The target is a HicB-like antitoxin of toxin-antitoxin system domain-containing protein from Candidatus Taylorbacteria.

Target sequence: MGKYTYVAKIEEAEEGGYIAYFPSLPGCHTQGETLEEVLAMAKEVLELYLSVLKDDGETIPKEKKSLIRMGRKMNIPLSVSVA

Starting binder sequence: HKQKKIISKIAKLLVEAAEKVENKGEFKEVIEEIVDKVLKQFGIDKEKTEKVKKFLVEHIFKSGRYRSLLENPKENLKWIKVAIKLALKRVFNQ

Co-folded model of the target and the binder:
């Protein structure tokens, strides 16, 4: 069993909660009510997705180095109210 | 091997059935029927079968994925297989 690294993109869902998906792994996505939940679920479904690929005899895609580099950078919107 | 066969059979049947289903309620019943049939075929007891059915239905409908599954069932084959594998893991590999 090898070590695999993939970038997960986390988005807030329109109805509330969070969606996680992996741009390099089609059909590998999940959701959760909190950020903590969706991150945990994303890790679990990533493992299961890779095992499904292995079970089906499919090639496991390599993650793009440019995606990994961009994934180490964050754009975080911050909002404040001033009285 | 046994889990792989269960996953593949349920996923294939769900994709085939989703092409014929028109609404959410009908799809829920279809998922439950397929899980019942396949798990019984592989000798899984009723209690564990009910837990798998409950988890899988809840996961599919909570995720919002059921609409995409009904509209484009073949394109969602991998997601379906992952969902089934997750359900089996939650019931059998606690």
């Amino acid at each position: 069993m090898g070590k695999y690294t993939y970038v997960a993109k986390i988005e807030e869902a329109e109805e509330g909660g969070y969606i996680a998906y992996f741009p390099s792994l089609p059909g590998c996505h999940t959701q959760g009510e909190t950020l903590e939940e969706v991150l945990a679920m994303a890790k679990e479904v990533l493992e299961l997705y890779l095992s499904v690929l292995k079970d089906d005899g499919e090639t496991i895609p390599k993650e793009k180095k440019s995606l990994i580099r961009m994934g180490r950078k964050m754009n975080i919107p911050l909002s404040v109210s001033v009285a | 091997h046994k889990q792989k066969k269960i996953i593949s059979k349920i996923a294939k049947l769900l994709v085939e059935a989703a092409e014929k289903v028109e609404n959410k309620g009908e799809f829920k019943e279809v998922i439950e029927e397929i899980v019942d049939k396949v798990l019984k075929q592989f000798g899984i007891d009723k209690e564990k079968t009910e837990k798998v059915k409950k988890f899988l239905v809840e996961h599919i409908f909570k995720s919002g994925r059921y609409r995409s599954l009904l509209e484009n069932p073949k394109e969602n084959l991998k997601w379906i297989k992952v969902a089934i594998k997750l359900a089996l893991k939650r019931v059998f590999n606690q």

The structures and outcomes below are all computed rather than measured; they are likely predictions from a structural model, and none has been verified.

## Step 1: L86R

L86R puts an arginine in place of a leucine on the binder's helix 5, and it ranks far lower than the parent, the design that each replacement is made from. In the parent, L86 packs against the target's E44 and L48. R86 still reaches both, now with a salt bridge to E44, but two neighbors lose contacts: W79 its hydrogen bond to the backbone of the target's H29, and V82 its packing on V45. A likely reason is that a charged side chain is a poor substitute for a nonpolar one beside L48. The parent stays as it was.

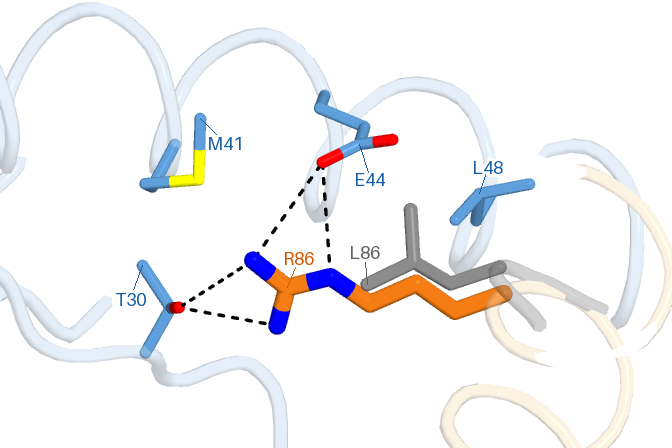
Close-up of L86R, with the old side chain in gray, the new one in orange and the target's T30, M41, E44 and L48 in blue. Here and below, any dashes link polar atoms that lie close in one sampled model; the text goes by what most predictions agree on, which may be fewer bonds.

## Step 2: L86K

L86K tests the other long, positively charged side chain at the same helix 5 position, and it too is a far poorer predicted binder than the parent. The leucine's packing on the target's E44 and L48 is the contact at stake. The model finds no dependable placement for K86, so its new contacts cannot be read. The result fits the idea that charge is unwelcome next to L48, even with the acidic E44 nearby. The parent is unchanged.

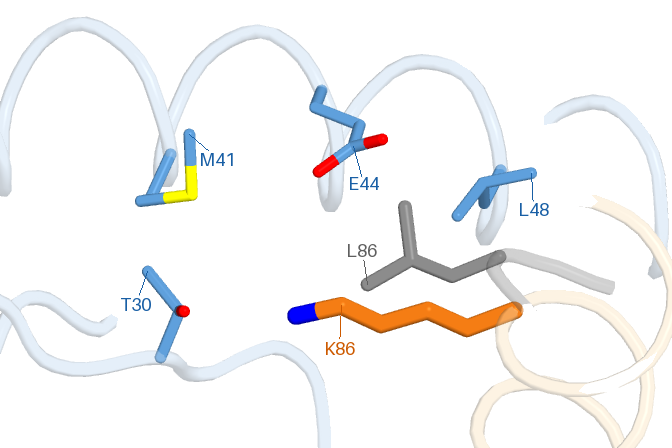
Close-up of L86K, with the target's T30, M41, E44 and L48.

## Step 3: R65L/K78Q/K81R/L86N

This step makes four replacements at once, R65L in a loop and K78Q, K81R and L86N along helix 5, and together they are predicted to impair binding severely. In the parent, R65 hydrogen-bonds to and packs on the target's H29. K78 packs on Y49 and L53 and pairs with E58, K81 packs on V52 and pairs with D56, and L86 covers E44 and L48. None of the new side chains is placed reliably. Swapping a charged lysine for neutral glutamine at 78 should cost the pairing with E58, but the set does not show which change matters most. The parent carries on.

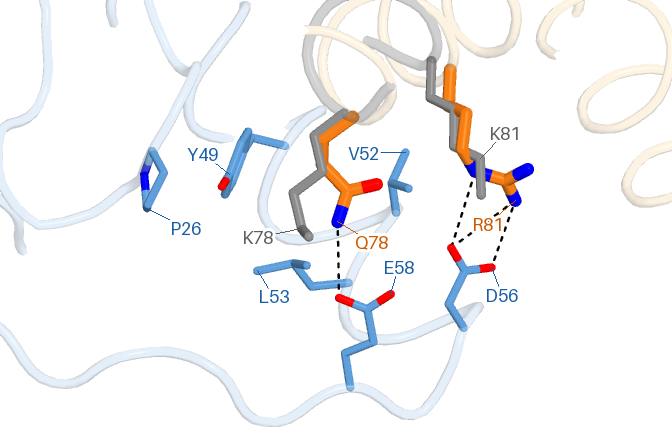
Close-up of K78Q and K81R, with the target's P26, Y49, V52, L53, D56 and E58.

## Step 4: K78R/K85Q/K89I/R90T

Four helix 5 replacements, K78R, K85Q, K89I and R90T, give a large predicted loss against the parent. Before the change, K78 packs on the target's Y49 and L53 and pairs with E58. K85 packs on L48, hydrogen-bonds to S51 and pairs with D55, while K89 and R90 both form salt bridges with E44. The modelled positions of the replacements are too uncertain to interpret. Three of the four remove a positive charge that faces an acidic residue, which probably hurts, though their separate effects are unknown. The parent is kept.

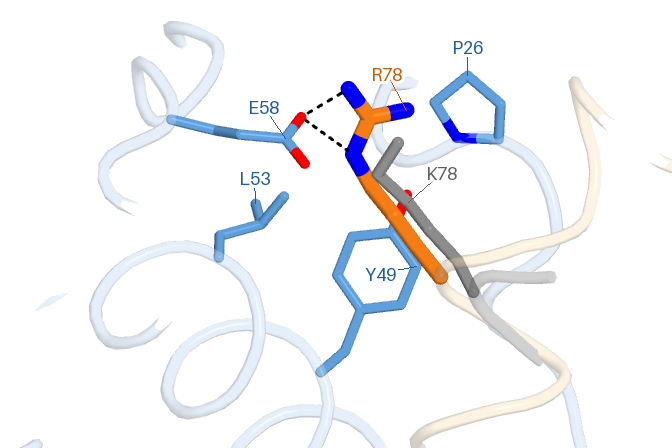
Close-up of K78R, with the target's P26, Y49, L53 and E58.

## Step 5: K78M

K78M, a single replacement on helix 5, is a better predicted binder than the parent. The lysine packs on the target's Y49 and L53 and forms a salt bridge with E58. The methionine gives up that salt bridge but packs on Y49, L53 and also V52. The inference is that a flexible, nonpolar side chain suits this largely nonpolar patch better than a charged one does. The design with M78 becomes the new parent.

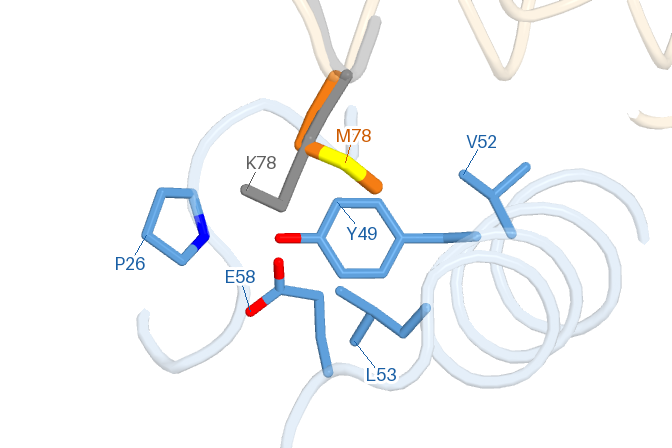
Close-up of K78M, with the target's P26, Y49, V52, L53 and E58.

## Step 6: S63T/M78Y/V82I/R90N

Here S63T in a loop joins M78Y, V82I and R90N on helix 5, and the combination ranks far lower than the parent. S63 makes only slight contact with the target's Q31. M78 packs on Y49, V52 and L53, V82 sits against V45, L48 and Y49, and R90 pairs with E44. No trustworthy position emerges for any of the new residues. Asparagine cannot replace arginine's charge opposite E44, and the bulkier tyrosine and isoleucine may fit poorly, but the set cannot separate these causes. The parent remains.

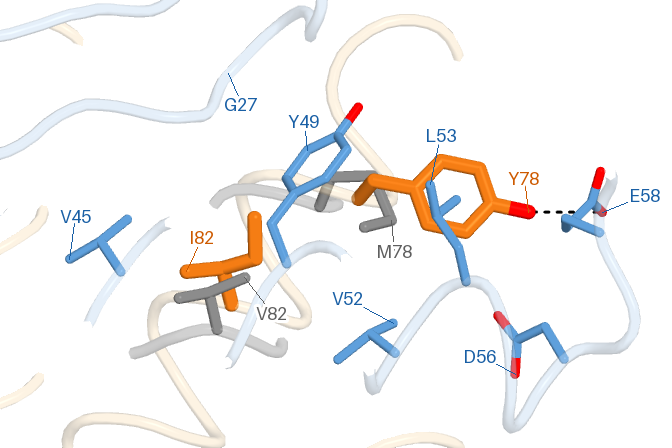
Close-up of M78Y and V82I, with the target's G27, V45, Y49, V52, L53, D56 and E58.

## Step 7: S63A/K85L/L86A/R90Q

S63A in the loop, with K85L, L86A and R90Q on helix 5, is a far poorer predicted binder than the parent. The parent's K85 packs on the target's L48 and S51, hydrogen-bonds to S51 and pairs with D55. L86 covers E44 and L48, R90 pairs with E44, and S63 only grazes Q31. The new contacts are not modelled with confidence. Leucine and glutamine both lack the charge to pair with D55 or E44, a plausible part of the loss. The parent is not replaced.

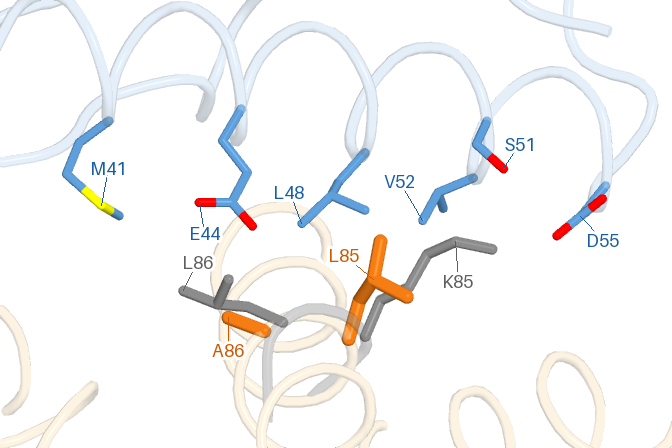
Close-up of K85L and L86A, with the variant laid onto the earlier design's pose and the target's M41, E44, L48, S51, V52 and D55.

## Step 8: K4R/S63E/K89R/R90Q

This set, K4R on helix 1, S63E in the loop and K89R and R90Q on helix 5, is predicted to impair binding by a large margin. R4 still packs on the target's D55 but loses K4's hydrogen bond to D55's backbone. E63 touches T30 lightly where S63 had touched Q31. R89 keeps the salt bridge with E44 and adds packing on L48, whereas Q90 has no steady contact in place of R90's salt bridge. W79 also loses its hydrogen bond to H29's backbone. Losing the charge at 90 may contribute, but no single change can be blamed. The parent stands.

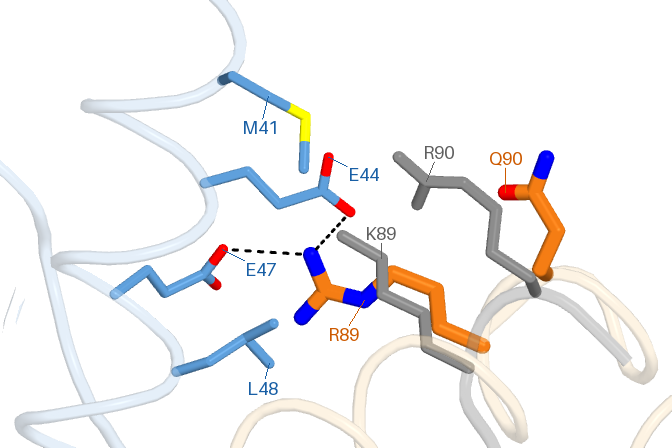
Close-up of K89R and R90Q, with the target's M41, E44, E47 and L48.

## Step 9: S63T/R65E/V82L/L86M

With S63T and R65E in the loop and V82L and L86M on helix 5, the design ranks far lower than the parent. In the parent, S63 and R65 lightly touch the target's Q31 and H29, V82 packs on V45, L48 and Y49, and L86 on E44 and L48. The model is unsure where all four new side chains lie. Both helix replacements stay nonpolar, so loss of polarity match is not an obvious cause; a changed shape is possible, but the contacts do not settle it. The parent is retained.

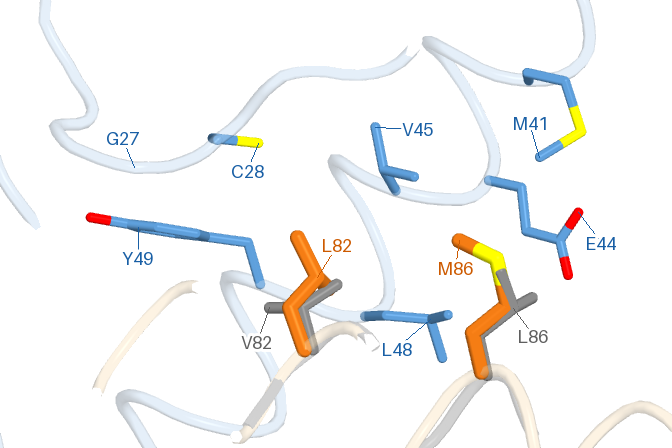
Close-up of V82L and L86M, with the target's G27, C28, M41, E44, V45, L48 and Y49.

## Step 10: S63D/R65T/L86S/R90I

S63D and R65T in the loop, together with L86S and R90I on helix 5, bring a large predicted loss. D63 packs on the target's Q31 but lies close to E15, which carries the same negative charge. T65 brushes H29, much as R65 did. S86 keeps only slight contact with L48, I90 no longer pairs with E44, and W79 and V82 lose contacts with H29's backbone and V45. Repulsion at 63 and the smaller, polar side chain at 86 are both reasonable suspects. The parent does not change.

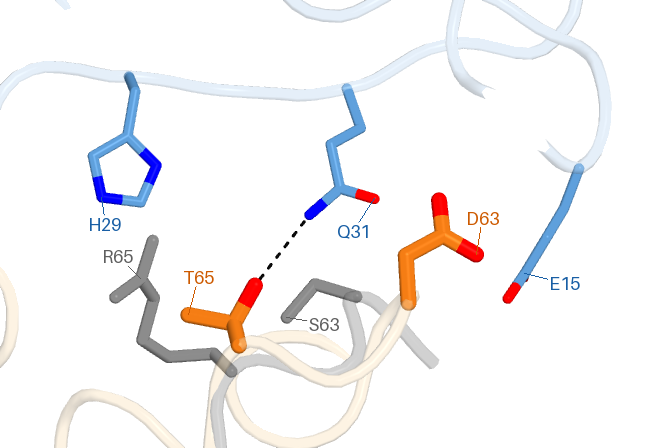
Close-up of R65T and S63D, with the target's E15, H29 and Q31.

## Step 11: L13E/S63N/G64A/V82T

L13E on helix 1, S63N and G64A in the loop, and V82T on helix 5 together rank higher than the parent. Position 13 has no steady target contact before or after. N63 lightly touches the target's H29 and Q31, while A64 packs on I19 and its backbone hydrogen-bonds to Q31, contacts that G64 lacks. T82 keeps L48 and Y49 but gives up V45. Alanine's small nonpolar side chain plausibly helps beside I19, yet the gain belongs to the set. All four replacements carry forward in the new parent.

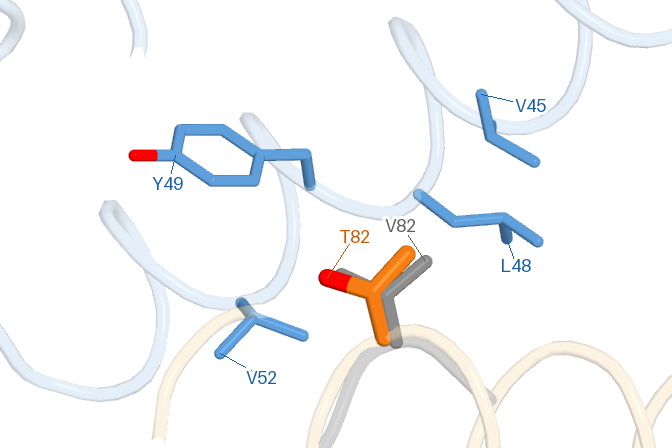
Close-up of V82T, with the target's V45, L48, Y49 and V52.

## Step 12: K62E/N63V/T82L/K89R

K62E on helix 3, N63V in the loop, and T82L and K89R on helix 5 make a far poorer predicted binder than the parent. There, K62's backbone hydrogen-bonds to the target's Q31, N63 lightly touches H29 and Q31, T82 packs on L48 and Y49, and K89 pairs with E44. With the new residues poorly resolved in the model, the contacts do not explain the drop. The parent is kept.

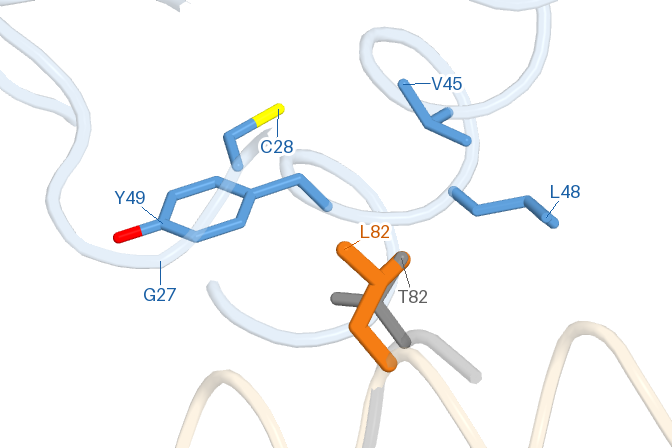
Close-up of T82L, with the target's G27, C28, V45, L48 and Y49.

## Step 13: N63M/A64I/T82V/K89A

N63M and A64I in the loop, with T82V and K89A on helix 5, rank lower than the parent. M63 packs on the target's H29, T30 and Q31, and V82 regains V45 alongside L48 and Y49. Against that, I64 loses A64's contacts with I19 and Q31, and A89 cannot pair with E44. Nearby, R65 trades its packing on H29 for a salt bridge with E15. The added contacts evidently do not compensate, perhaps because a charge pair is gone at 89. The parent holds.

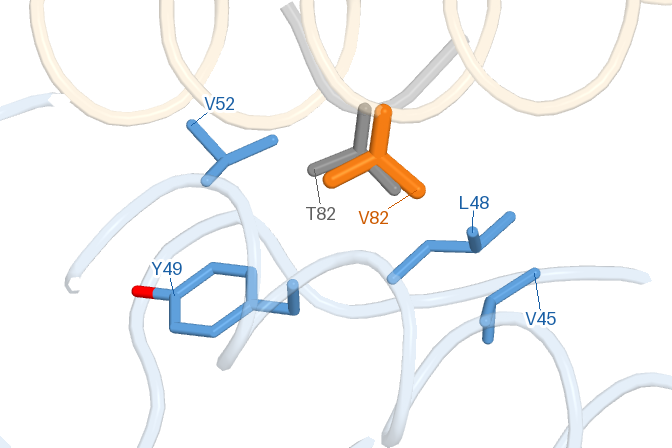
Close-up of T82V, with the target's V45, L48, Y49 and V52.

## Step 14: A64G

A64G, a lone loop replacement, is predicted to impair binding, by a plain rather than a large margin. G64 loses both the packing on the target's I19 and the backbone hydrogen bond to Q31. N63 now packs on Q31 and R65 hydrogen-bonds to H29, but these gains do not make up the difference. Glycine has no side chain to offer I19, which probably explains part of the loss. The parent keeps A64.

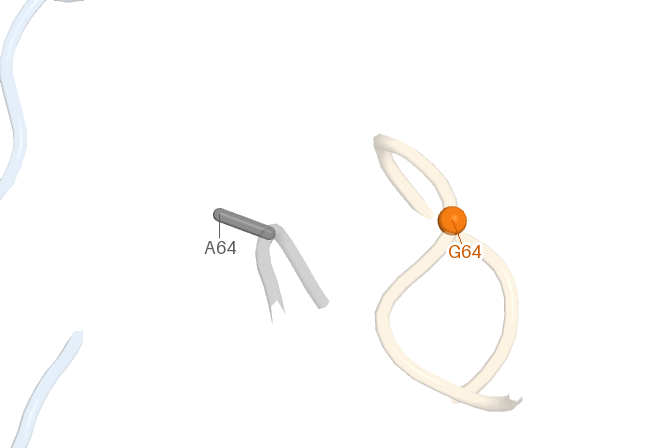
Close-up of A64G, with the old binder laid onto the new pose and no target residue close enough to be drawn.

## Step 15: I44V

I44V, in a loop of the binder, ranks about level with the parent. Neither side chain has a steady contact with the target, and both are nonpolar and similar in size, so little change is unsurprising. The parent is left as it was.

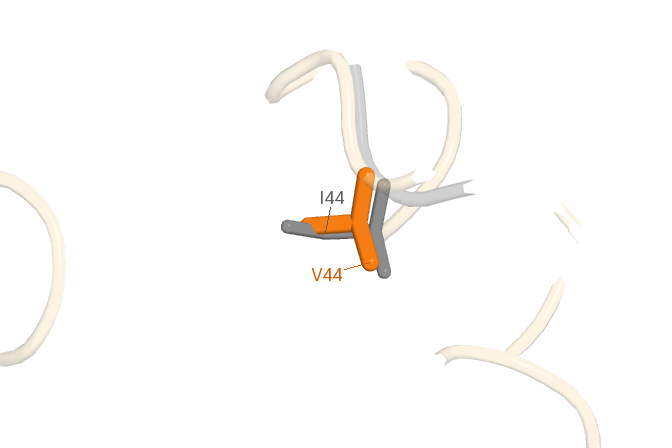
Close-up of I44V, with no target residue close enough to be drawn.

## Step 16: K4R/S8L/R65N/L86A

K4R and S8L on helix 1, R65N in the loop and L86A on helix 5 combine to rank far lower than the parent. R4 packs on the target's D55 but again lacks the hydrogen bond to its backbone. L8 drops a slight contact with D56, N65 no longer packs on H29, and A86 only grazes L48. K89 and R90 lose their salt bridges with E44, despite new contacts from K62 to E37 and from N63 to T30. Alanine is probably too small to fill leucine's place at 86, though the other changes may matter as much. The parent stays.

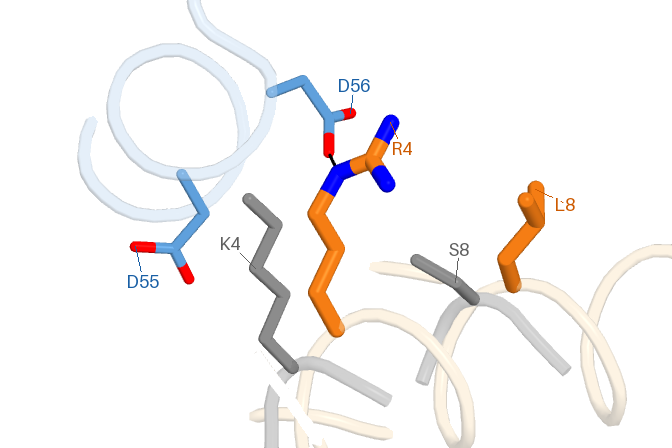
Close-up of K4R and S8L, with the target's D55 and D56.

## Step 17: K4R/R65I/L86D/K89A

K4R on helix 1, R65I in the loop, and L86D and K89A on helix 5 produce a large predicted loss. The parent's K4 contacts the target's D55, R65 packs on H29, L86 covers E44 and L48, and K89 pairs with E44. The replacements have no well-defined places in the model. An aspartate at 86 would bring negative charge toward E44 just as K89's positive charge disappears, a likely but unisolated cause. The parent is not displaced.

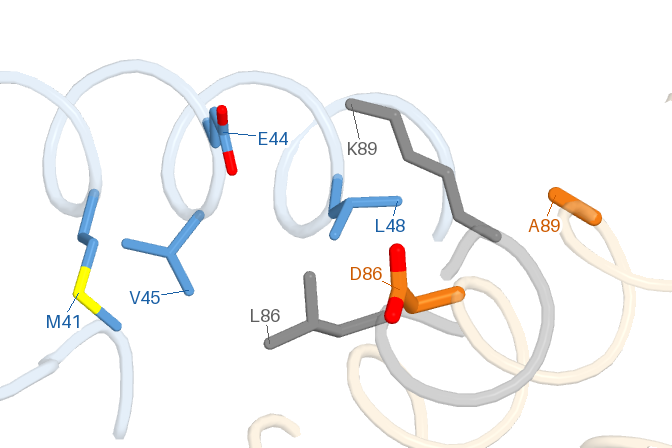
Close-up of L86D and K89A, with the target's M41, E44, V45 and L48.

## The final design

The best design is the parent set in step 11. It carries L13E, S63N, G64A, K78M and V82T, and it ranks far higher than the starting binder, with a confidently modelled interface.

Final binder sequence: HKQKKIISKIAKELVEAAEKVENKGEFKEVIEEIVDKVLKQFGIDKEKTEKVKKFLVEHIFKNARYRSLLENPKENLMWIKTAIKLALKRVFNQ

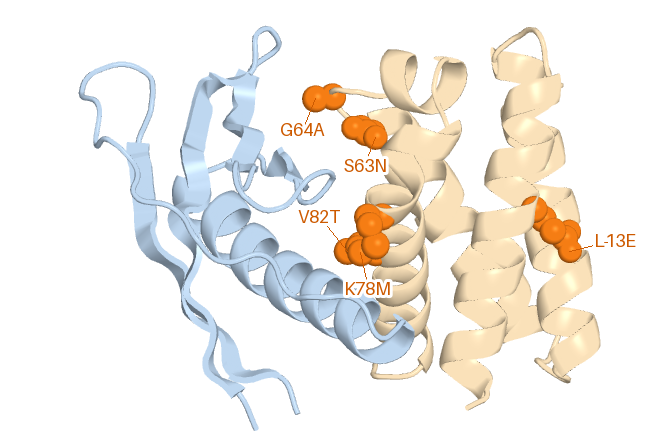
The whole final complex, with the target in pale blue, the binder in pale orange and the side chains that differ from the start as orange spheres.

## What this target wants from a binder

The predictions favor a helix 5 that sets nonpolar side chains among positive ones. Position 86 wants leucine against the target's E44 and L48: arginine and lysine each fail there alone, and every other residue tried ranks far lower, though always in company. Position 78 favors methionine over lysine against Y49, V52 and L53. Threonine at 82 belongs to the best design, but its own effect is never isolated.

Around this strip, positive side chains suit the target's acidic residues: K81 for D56, K85 for D55, and K89 and R90 for E44. Keeping them is the safer choice, although their replacements were tested only in groups. K4 also looks worth keeping, since arginine loses the hydrogen bond to D55's backbone wherever its contacts can be read.

In the loop, alanine at 64 is favored over glycine, with I19 and Q31 as its partners. R65 and W79 both meet H29; changes at 65 came only in poorer sets, and W79 was never varied. The things to avoid are charge at 86, glycine at 64 and, more tentatively, negative charge near E15 or the loss of positive charge facing E44.